The target is the bacterial hydrogenase maturation factor HypA.

Target sequence: MHEMSIAQSIVDIVEKEMASHGVEQLKAVNISVGKWAAVVPEQLAFCFSMLTADTNMAGATLSIREVPLGYTCSGCGAEFTAGEMSIVCPRCGDTHIDLTSGRELSIESIEVAD

Starting antibody Fv, with VH and VL each numbered sequentially: VH: QVQLQESGPGLVKPSETLSLTCTVSGGGASVGKGSWGWIRQPPGKGLEWIGSIYKGGITYYNPSLKSRVTISVDTSKNQFSLKMNSMTAADTAVYYCARLQRFISLSGPPYTEITFKYWGQGTLVTVSS VL: QSALTQPPSVSGAPGQRVAISCTGSSAYIGPDNSVHWYQQLPRTAPKLLIYGNKLRRSGVPDRFSGSQSGTSASLVITGLQPEDEADYFCQSYNDSTGITVFGTGTKVTVL

All structures and binding effects described here are predicted by computation, and none is measured in a laboratory.

Problem: What does changing VL Leu55 to Ile, in CDR-L2, do?

Solution: Predicted binding is essentially unchanged. Leucine rests against target Asn30, whereas isoleucine only grazes target Asn30 and Ser109. Rearranging a hydrophobic side chain of the same size seems to matter little, and the starting sequence remains the working design.

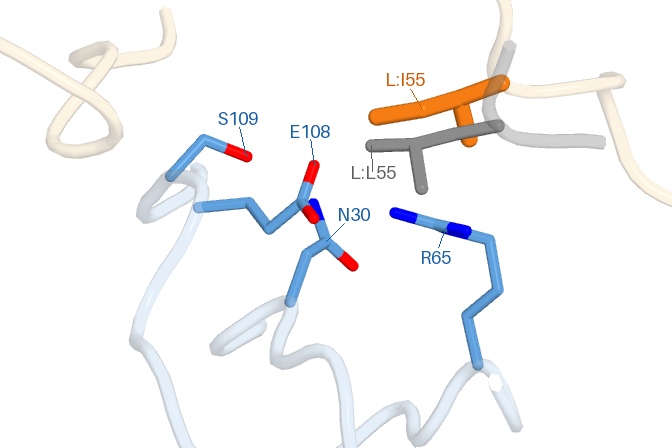
VL Leu55 to Ile, with the old side chain in gray, the new one in orange and target Asn30, Arg65, Glu108 and Ser109 in blue. These views use one predicted model apiece and draw its polar contacts as dashes; the text follows the consensus of the predictions, so the two can differ.

Problem: How does a candidate combining VH Arg102 to Lys, VH Ser105 to Asp and VL Leu55 to Ile fare?

Solution: Predicted affinity falls. In CDR-H3, VH Arg102 forms a backbone hydrogen bond with target Val112 and a salt bridge with target Asp114, while VH Ser105 skims target Glu108 and Ser109. An aspartate might be repelled by that glutamate, but the candidate cannot be placed reliably on HypA, and no single substitution can be blamed.

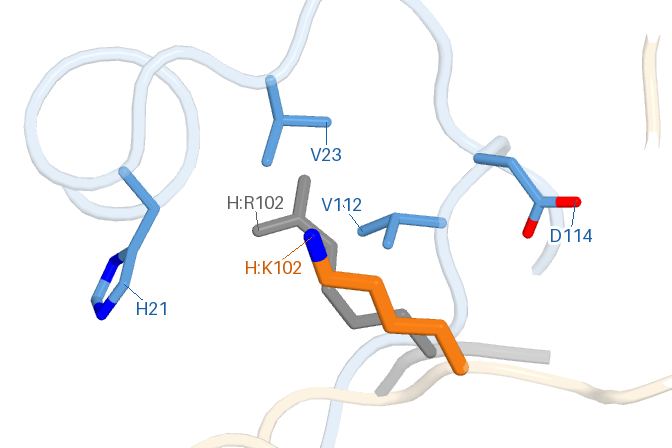
VH Arg102 to Lys, with target His21, Val23, Val112 and Asp114.

Problem: What follows from VH Ile104 to Phe, in CDR-H3?

Solution: The substitution is predicted to diminish binding. Isoleucine nestles against target His21 and Ile110 and pairs its backbone with the latter. A rigid benzene ring may fit poorly here, although there is no dependable bound structure to confirm it.

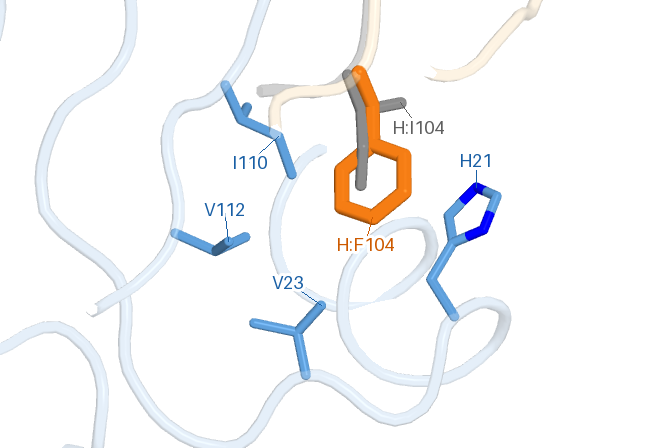
VH Ile104 to Phe, with target His21, Val23, Ile110 and Val112.

Problem: What if VH Arg102 to Ser, VH Ser105 to Ala and VL Leu55 to Lys come together?

Solution: The predicted effect is negative. Serine cannot reproduce the salt bridge from VH Arg102 to target Asp114, and lysine puts a charge where VL Leu55 meets target Asn30. Either could contribute, as could the alanine, but the new binding geometry is uncertain.

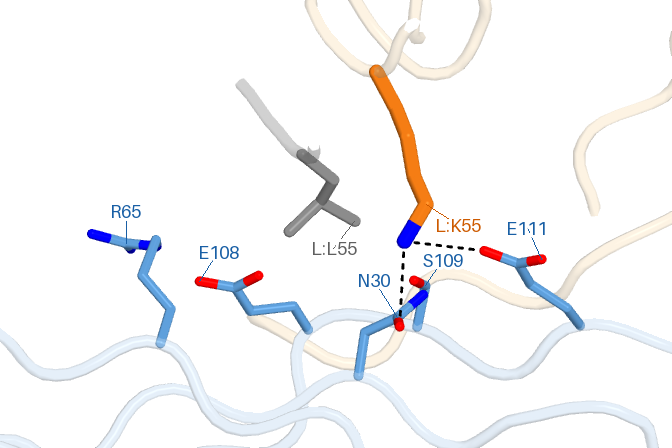
VL Leu55 to Lys, with target Asn30, Arg65, Glu108, Ser109 and Glu111.

Problem: How does VH Leu100 to Met, in CDR-H3, affect the design?

Solution: Predicted affinity stays about level. Neither side chain makes lasting contact with HypA, which probably explains the indifference. The working design keeps leucine.

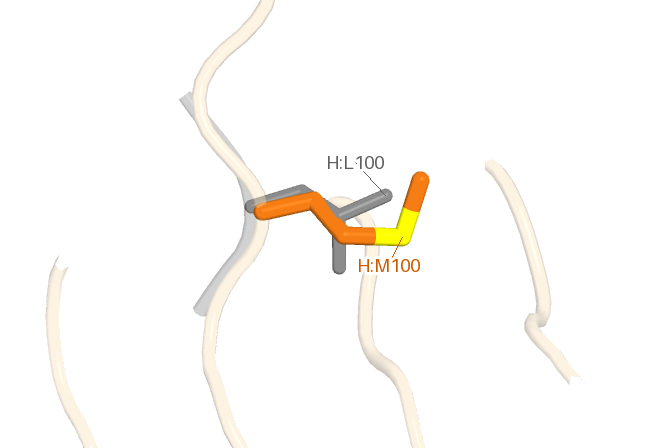
VH Leu100 to Met, with no target residue near enough to draw.

Problem: What comes of VH Gln101 to Arg, VH Ser105 to Thr and VH Leu106 to Phe, all in CDR-H3?

Solution: This candidate is expected to reduce affinity. VH Gln101 hydrogen-bonds to target Lys27 and the backbone of target Val112. VH Leu106 leans on target Glu17 and Ile107 and pairs its backbone with target Glu108. Arginine near a lysine, or a bulkier ring, could disturb this arrangement, but no trustworthy complex emerges and the causes remain unresolved.

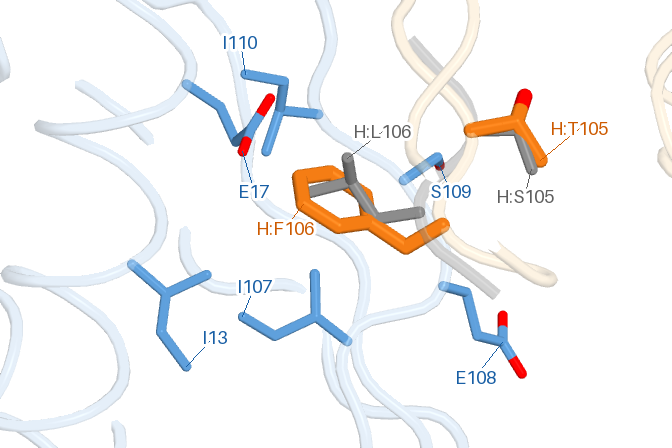
VH Leu106 to Phe and Ser105 to Thr, with target residues including Glu17, Ile107 and Glu108.

Problem: What is the effect of VH Ser107 to Tyr, in CDR-H3?

Solution: Predicted binding is reduced. Serine shares a backbone hydrogen bond with target Glu108, while the tyrosine candidate finds no convincing placement. A large ring may be hard to accommodate where the backbones approach so closely.

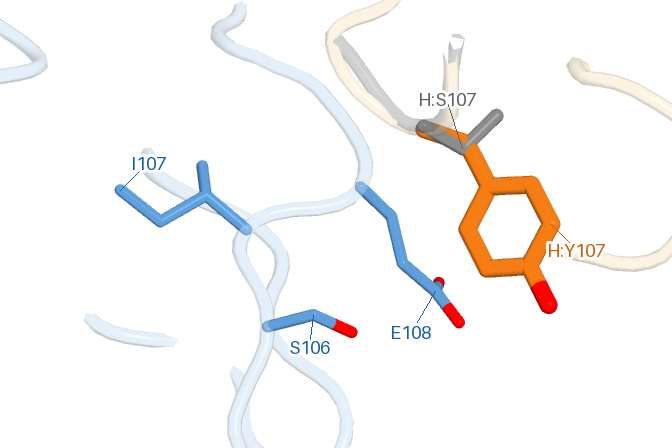
VH Ser107 to Tyr, with target Ser106, Ile107 and Glu108.

Problem: What does VL Lys54 to Tyr, in CDR-L2, do?

Solution: Predicted binding is improved. Lysine sits near target Arg65, which is also positive. Tyrosine instead lies against that arginine and hydrogen-bonds to target Glu108, so the gain plausibly comes from exchanging repulsion for an aromatic contact. Although VH Gln101 loses its bond to target Lys27, VL Tyr54 enters the working design.

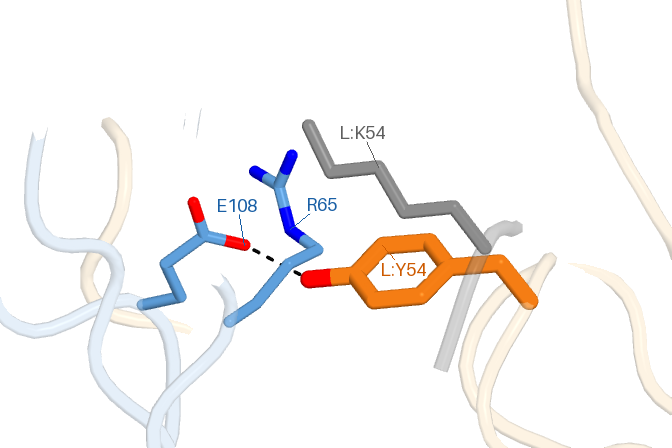
VL Lys54 to Tyr, with target Arg65 and Glu108.

Problem: With VL Tyr54 in place, how does VH Ser107 to Tyr fare?

Solution: Predicted affinity falls again. Serine now fits against target Glu108 as well as bonding to its backbone, and tyrosine once more leaves the complex ill defined. The CDR-L2 change apparently does not offset the difficulty, so serine stays.

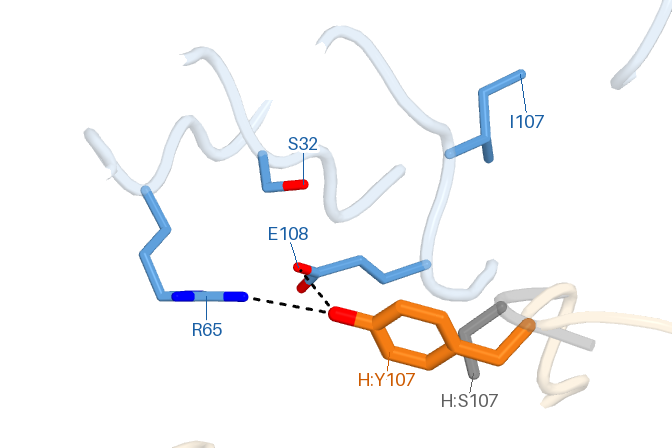
VH Ser107 to Tyr, with target Ser32, Arg65, Ile107 and Glu108.

Problem: And what of VH Ile104 to Phe in this working design?

Solution: The predicted effect is strongly negative. Isoleucine still engages target His21 and Ile110, while the phenylalanine candidate has no reliable bound position. The repeated result suggests a local mismatch in shape.

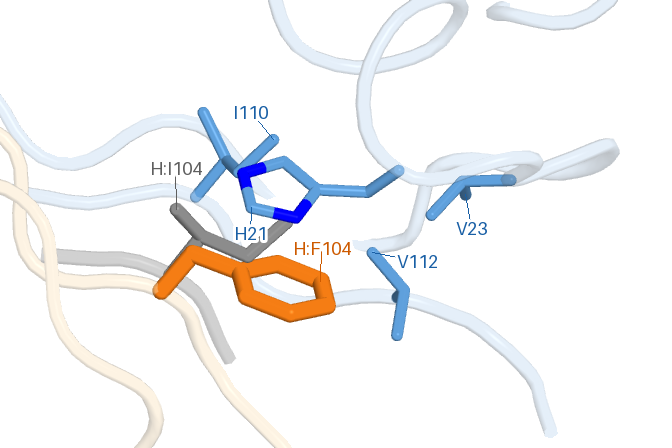
VH Ile104 to Phe, with target His21, Val23, Ile110 and Val112.

Problem: What happens with VL Leu55 to Phe?

Solution: It is predicted to boost binding. Leucine covers only target Asn30, whereas phenylalanine also reaches target Ile31, Ser63, Arg65 and Glu108. A broad, flat ring seems to suit this surface of strands.

Elsewhere, VH Lys55 takes over from VH Arg99 in bonding to the backbone of target Asp114, VH Gln101 regains target Lys27, and VH Leu106 loses contact with target Ile107. VL Phe55 is carried forward.

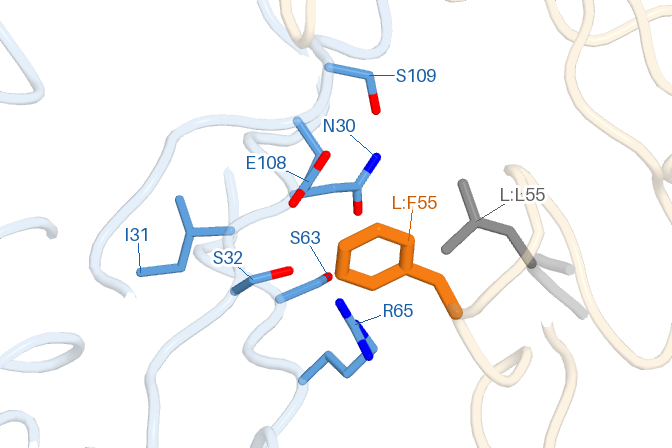
VL Leu55 to Phe, with target residues including Asn30, Ile31, Ser63, Arg65 and Glu108.

Problem: How do VH Lys33 to Arg, VH Phe103 to Leu and VH Glu113 to Tyr perform together?

Solution: Predicted affinity rises, and all three join the working design. In CDR-H3, VH Glu113 has no persistent partner on HypA, but tyrosine touches and hydrogen-bonds to target Ser109. VH Leu103 keeps phenylalanine's contact with target Glu111 and gives up the one with target Ser109. At VH position 33, in CDR-H1, either residue merely brushes target Asp114.

VH Leu106 also recovers target Ile107, and target Glu111 gains a salt bridge with VH Lys117 while losing contact with VL Tyr51. This candidate alone cannot apportion the credit.

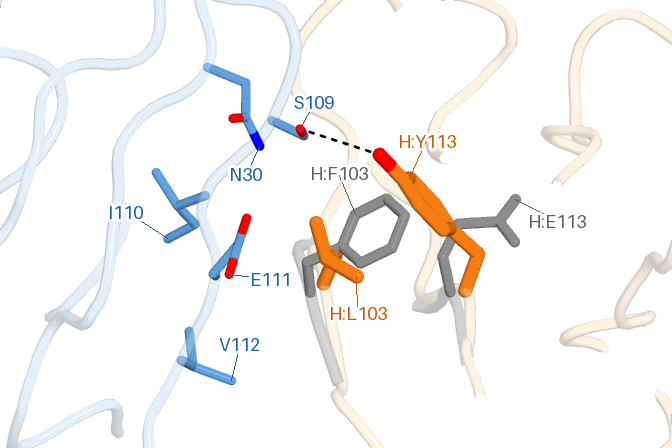
VH Phe103 to Leu and Glu113 to Tyr, with target residues including Ser109, Ile110 and Glu111.

Problem: What does returning VH Arg33 to Lys do?

Solution: The predicted effect is neutral. Both positive side chains make only glancing contact with target Asp114, and a hydrogen bond from VH Ser35 to that residue disappears at little apparent cost. VH Arg33 is retained, though it probably does not account for the preceding gain.

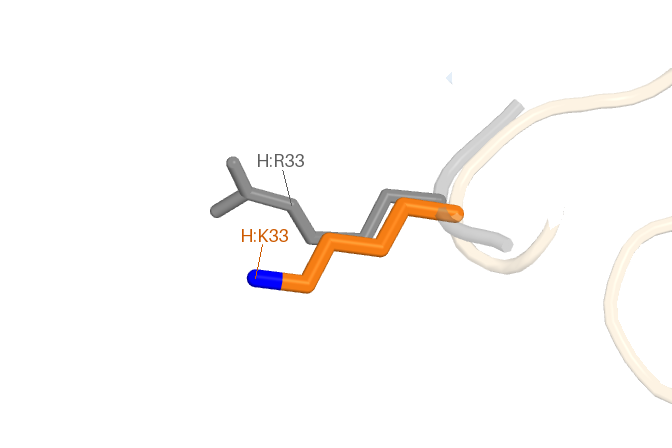
VH Arg33 to Lys, with no target residue near enough to draw.

Problem: What does returning VH Leu103 to Phe do?

Solution: This is expected to enhance affinity, and phenylalanine rejoins the working design. Leucine touches target Glu111, while the larger ring spans target Ile110 too. VH Gln101 gains a hydrogen bond to target Glu111, and VH Arg99 forms a salt bridge with target Asp114 as VH Ser35 and Lys55 release it. Together, the two reversions point to VH Tyr113 as the likely source of the combined candidate's gain.

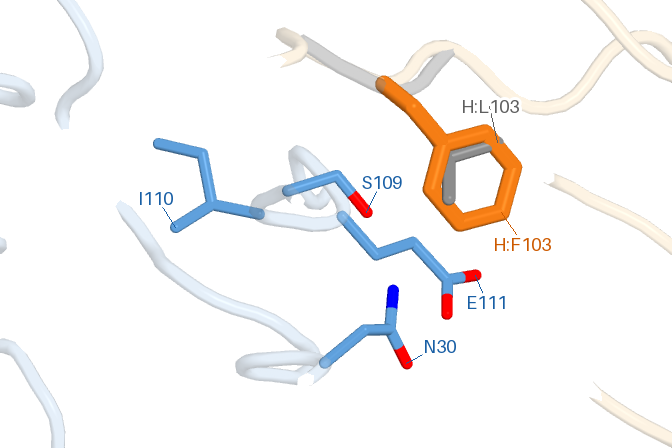
VH Leu103 to Phe, with target Asn30, Ser109, Ile110 and Glu111.

Problem: What results from VH Phe103 to Tyr, VH Ser107 to Pro and VL Phe55 to Glu?

Solution: Predicted binding is sharply reduced. VH Tyr103 retains target Glu111 but loses target Ile110. VH Pro107, which lacks an amide hydrogen and constrains the loop, still touches target Glu108 but drops the backbone bond. VL Glu55 scarcely reaches the patch that phenylalanine covers. Polar contacts rearrange elsewhere, and VH Pro110 leaves target His21. Each substitution could contribute, and none is kept.

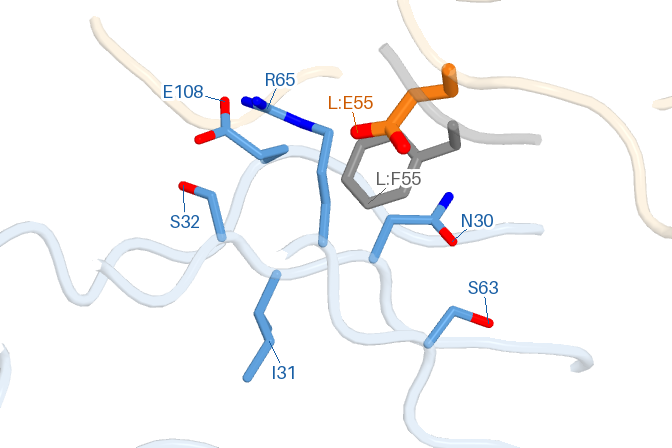
VL Phe55 to Glu, with target residues including Asn30, Ile31, Arg65 and Glu108.

Problem: How does VH Ile104 to Arg compare?

Solution: Predicted binding is roughly unchanged, so isoleucine stays. Arginine surrenders the snug contacts with target Ile110 and Val112, but preserves the backbone bond to the former and both touches and hydrogen-bonds to target His21. Size alone therefore cannot explain the phenylalanine results. A flexible chain may adapt where a rigid ring cannot.

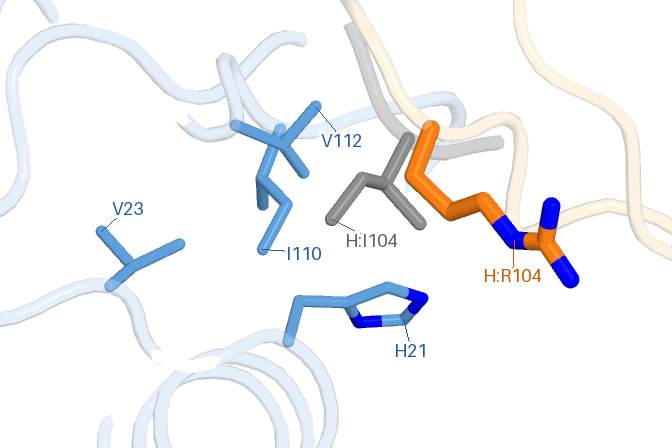
VH Ile104 to Arg, with target His21, Val23, Ile110 and Val112.

Problem: What is the outcome of VH Leu106 to Thr?

Solution: Predicted affinity falls, and leucine is kept. Threonine still meets target Glu17 and pairs with target Glu108, and it adds hydrogen bonds to the backbone of target Ile107, Glu108 and Ser109. However, leucine's hydrophobic contact with target Ile107 is gone. The new bonds may not repay that loss, since polar groups must shed water to form them.

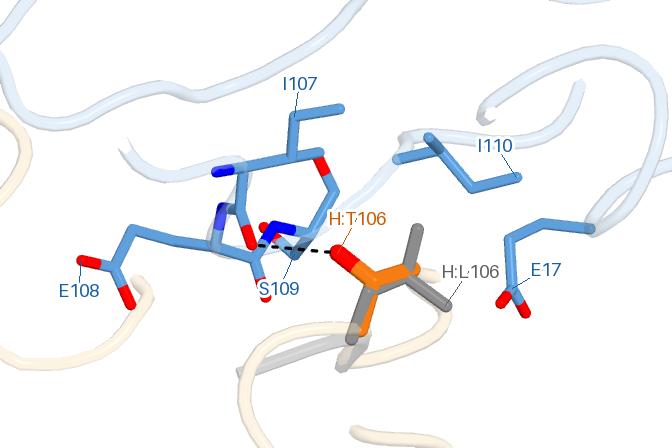
VH Leu106 to Thr, with target Glu17, Ile107, Glu108, Ser109 and Ile110.

The best design overall carries VH Lys33 to Arg, VH Glu113 to Tyr, VL Lys54 to Tyr and VL Leu55 to Phe. Its predicted binding is greatly improved over the start, with moderate confidence in the modelled interface.

Final sequence: VH: QVQLQESGPGLVKPSETLSLTCTVSGGGASVGRGSWGWIRQPPGKGLEWIGSIYKGGITYYNPSLKSRVTISVDTSKNQFSLKMNSMTAADTAVYYCARLQRFISLSGPPYTYITFKYWGQGTLVTVSS VL: QSALTQPPSVSGAPGQRVAISCTGSSAYIGPDNSVHWYQQLPRTAPKLLIYGNYFRRSGVPDRFSGSQSGTSASLVITGLQPEDEADYFCQSYNDSTGITVFGTGTKVTVL

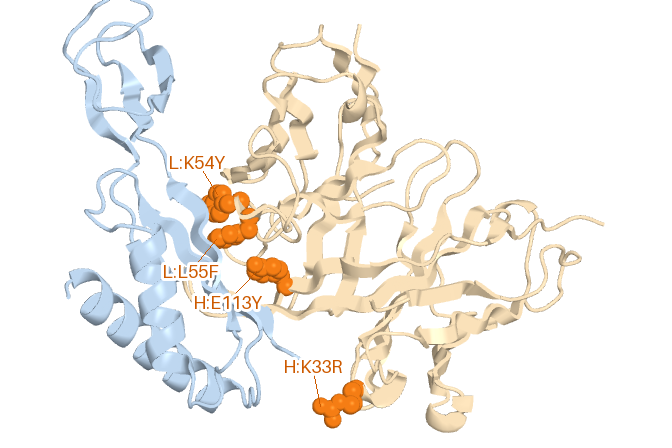
The final complex, with HypA in pale blue, the binder in pale orange and side chains that differ from the start as orange spheres.

Against HypA, the predictions favor a CDR-H3 that runs along the strand from target Glu108 to Val112, held by backbone hydrogen bonds from VH Arg102, Ile104, Leu106 and Ser107. Within VH, they prefer phenylalanine over leucine at 103, isoleucine or flexible arginine at 104, hydrophobic leucine at 106 and small serine at 107. VH Tyr113 probably helps by reaching target Ser109, while VH Arg99 and Gln101 supply partners for target Asp114 and Glu111.

In CDR-L2, they favor aromatic rings, with VL Tyr54 against target Arg65 and VL Phe55 across the patch around target Asn30. They argue against lysine at VL 54, phenylalanine at VH 104, threonine at VH 106 and tyrosine at VH 107. Proline at VH 107, a charge at VL 55 and replacement of VH Arg102 also look unpromising, although that evidence comes only from combined substitutions.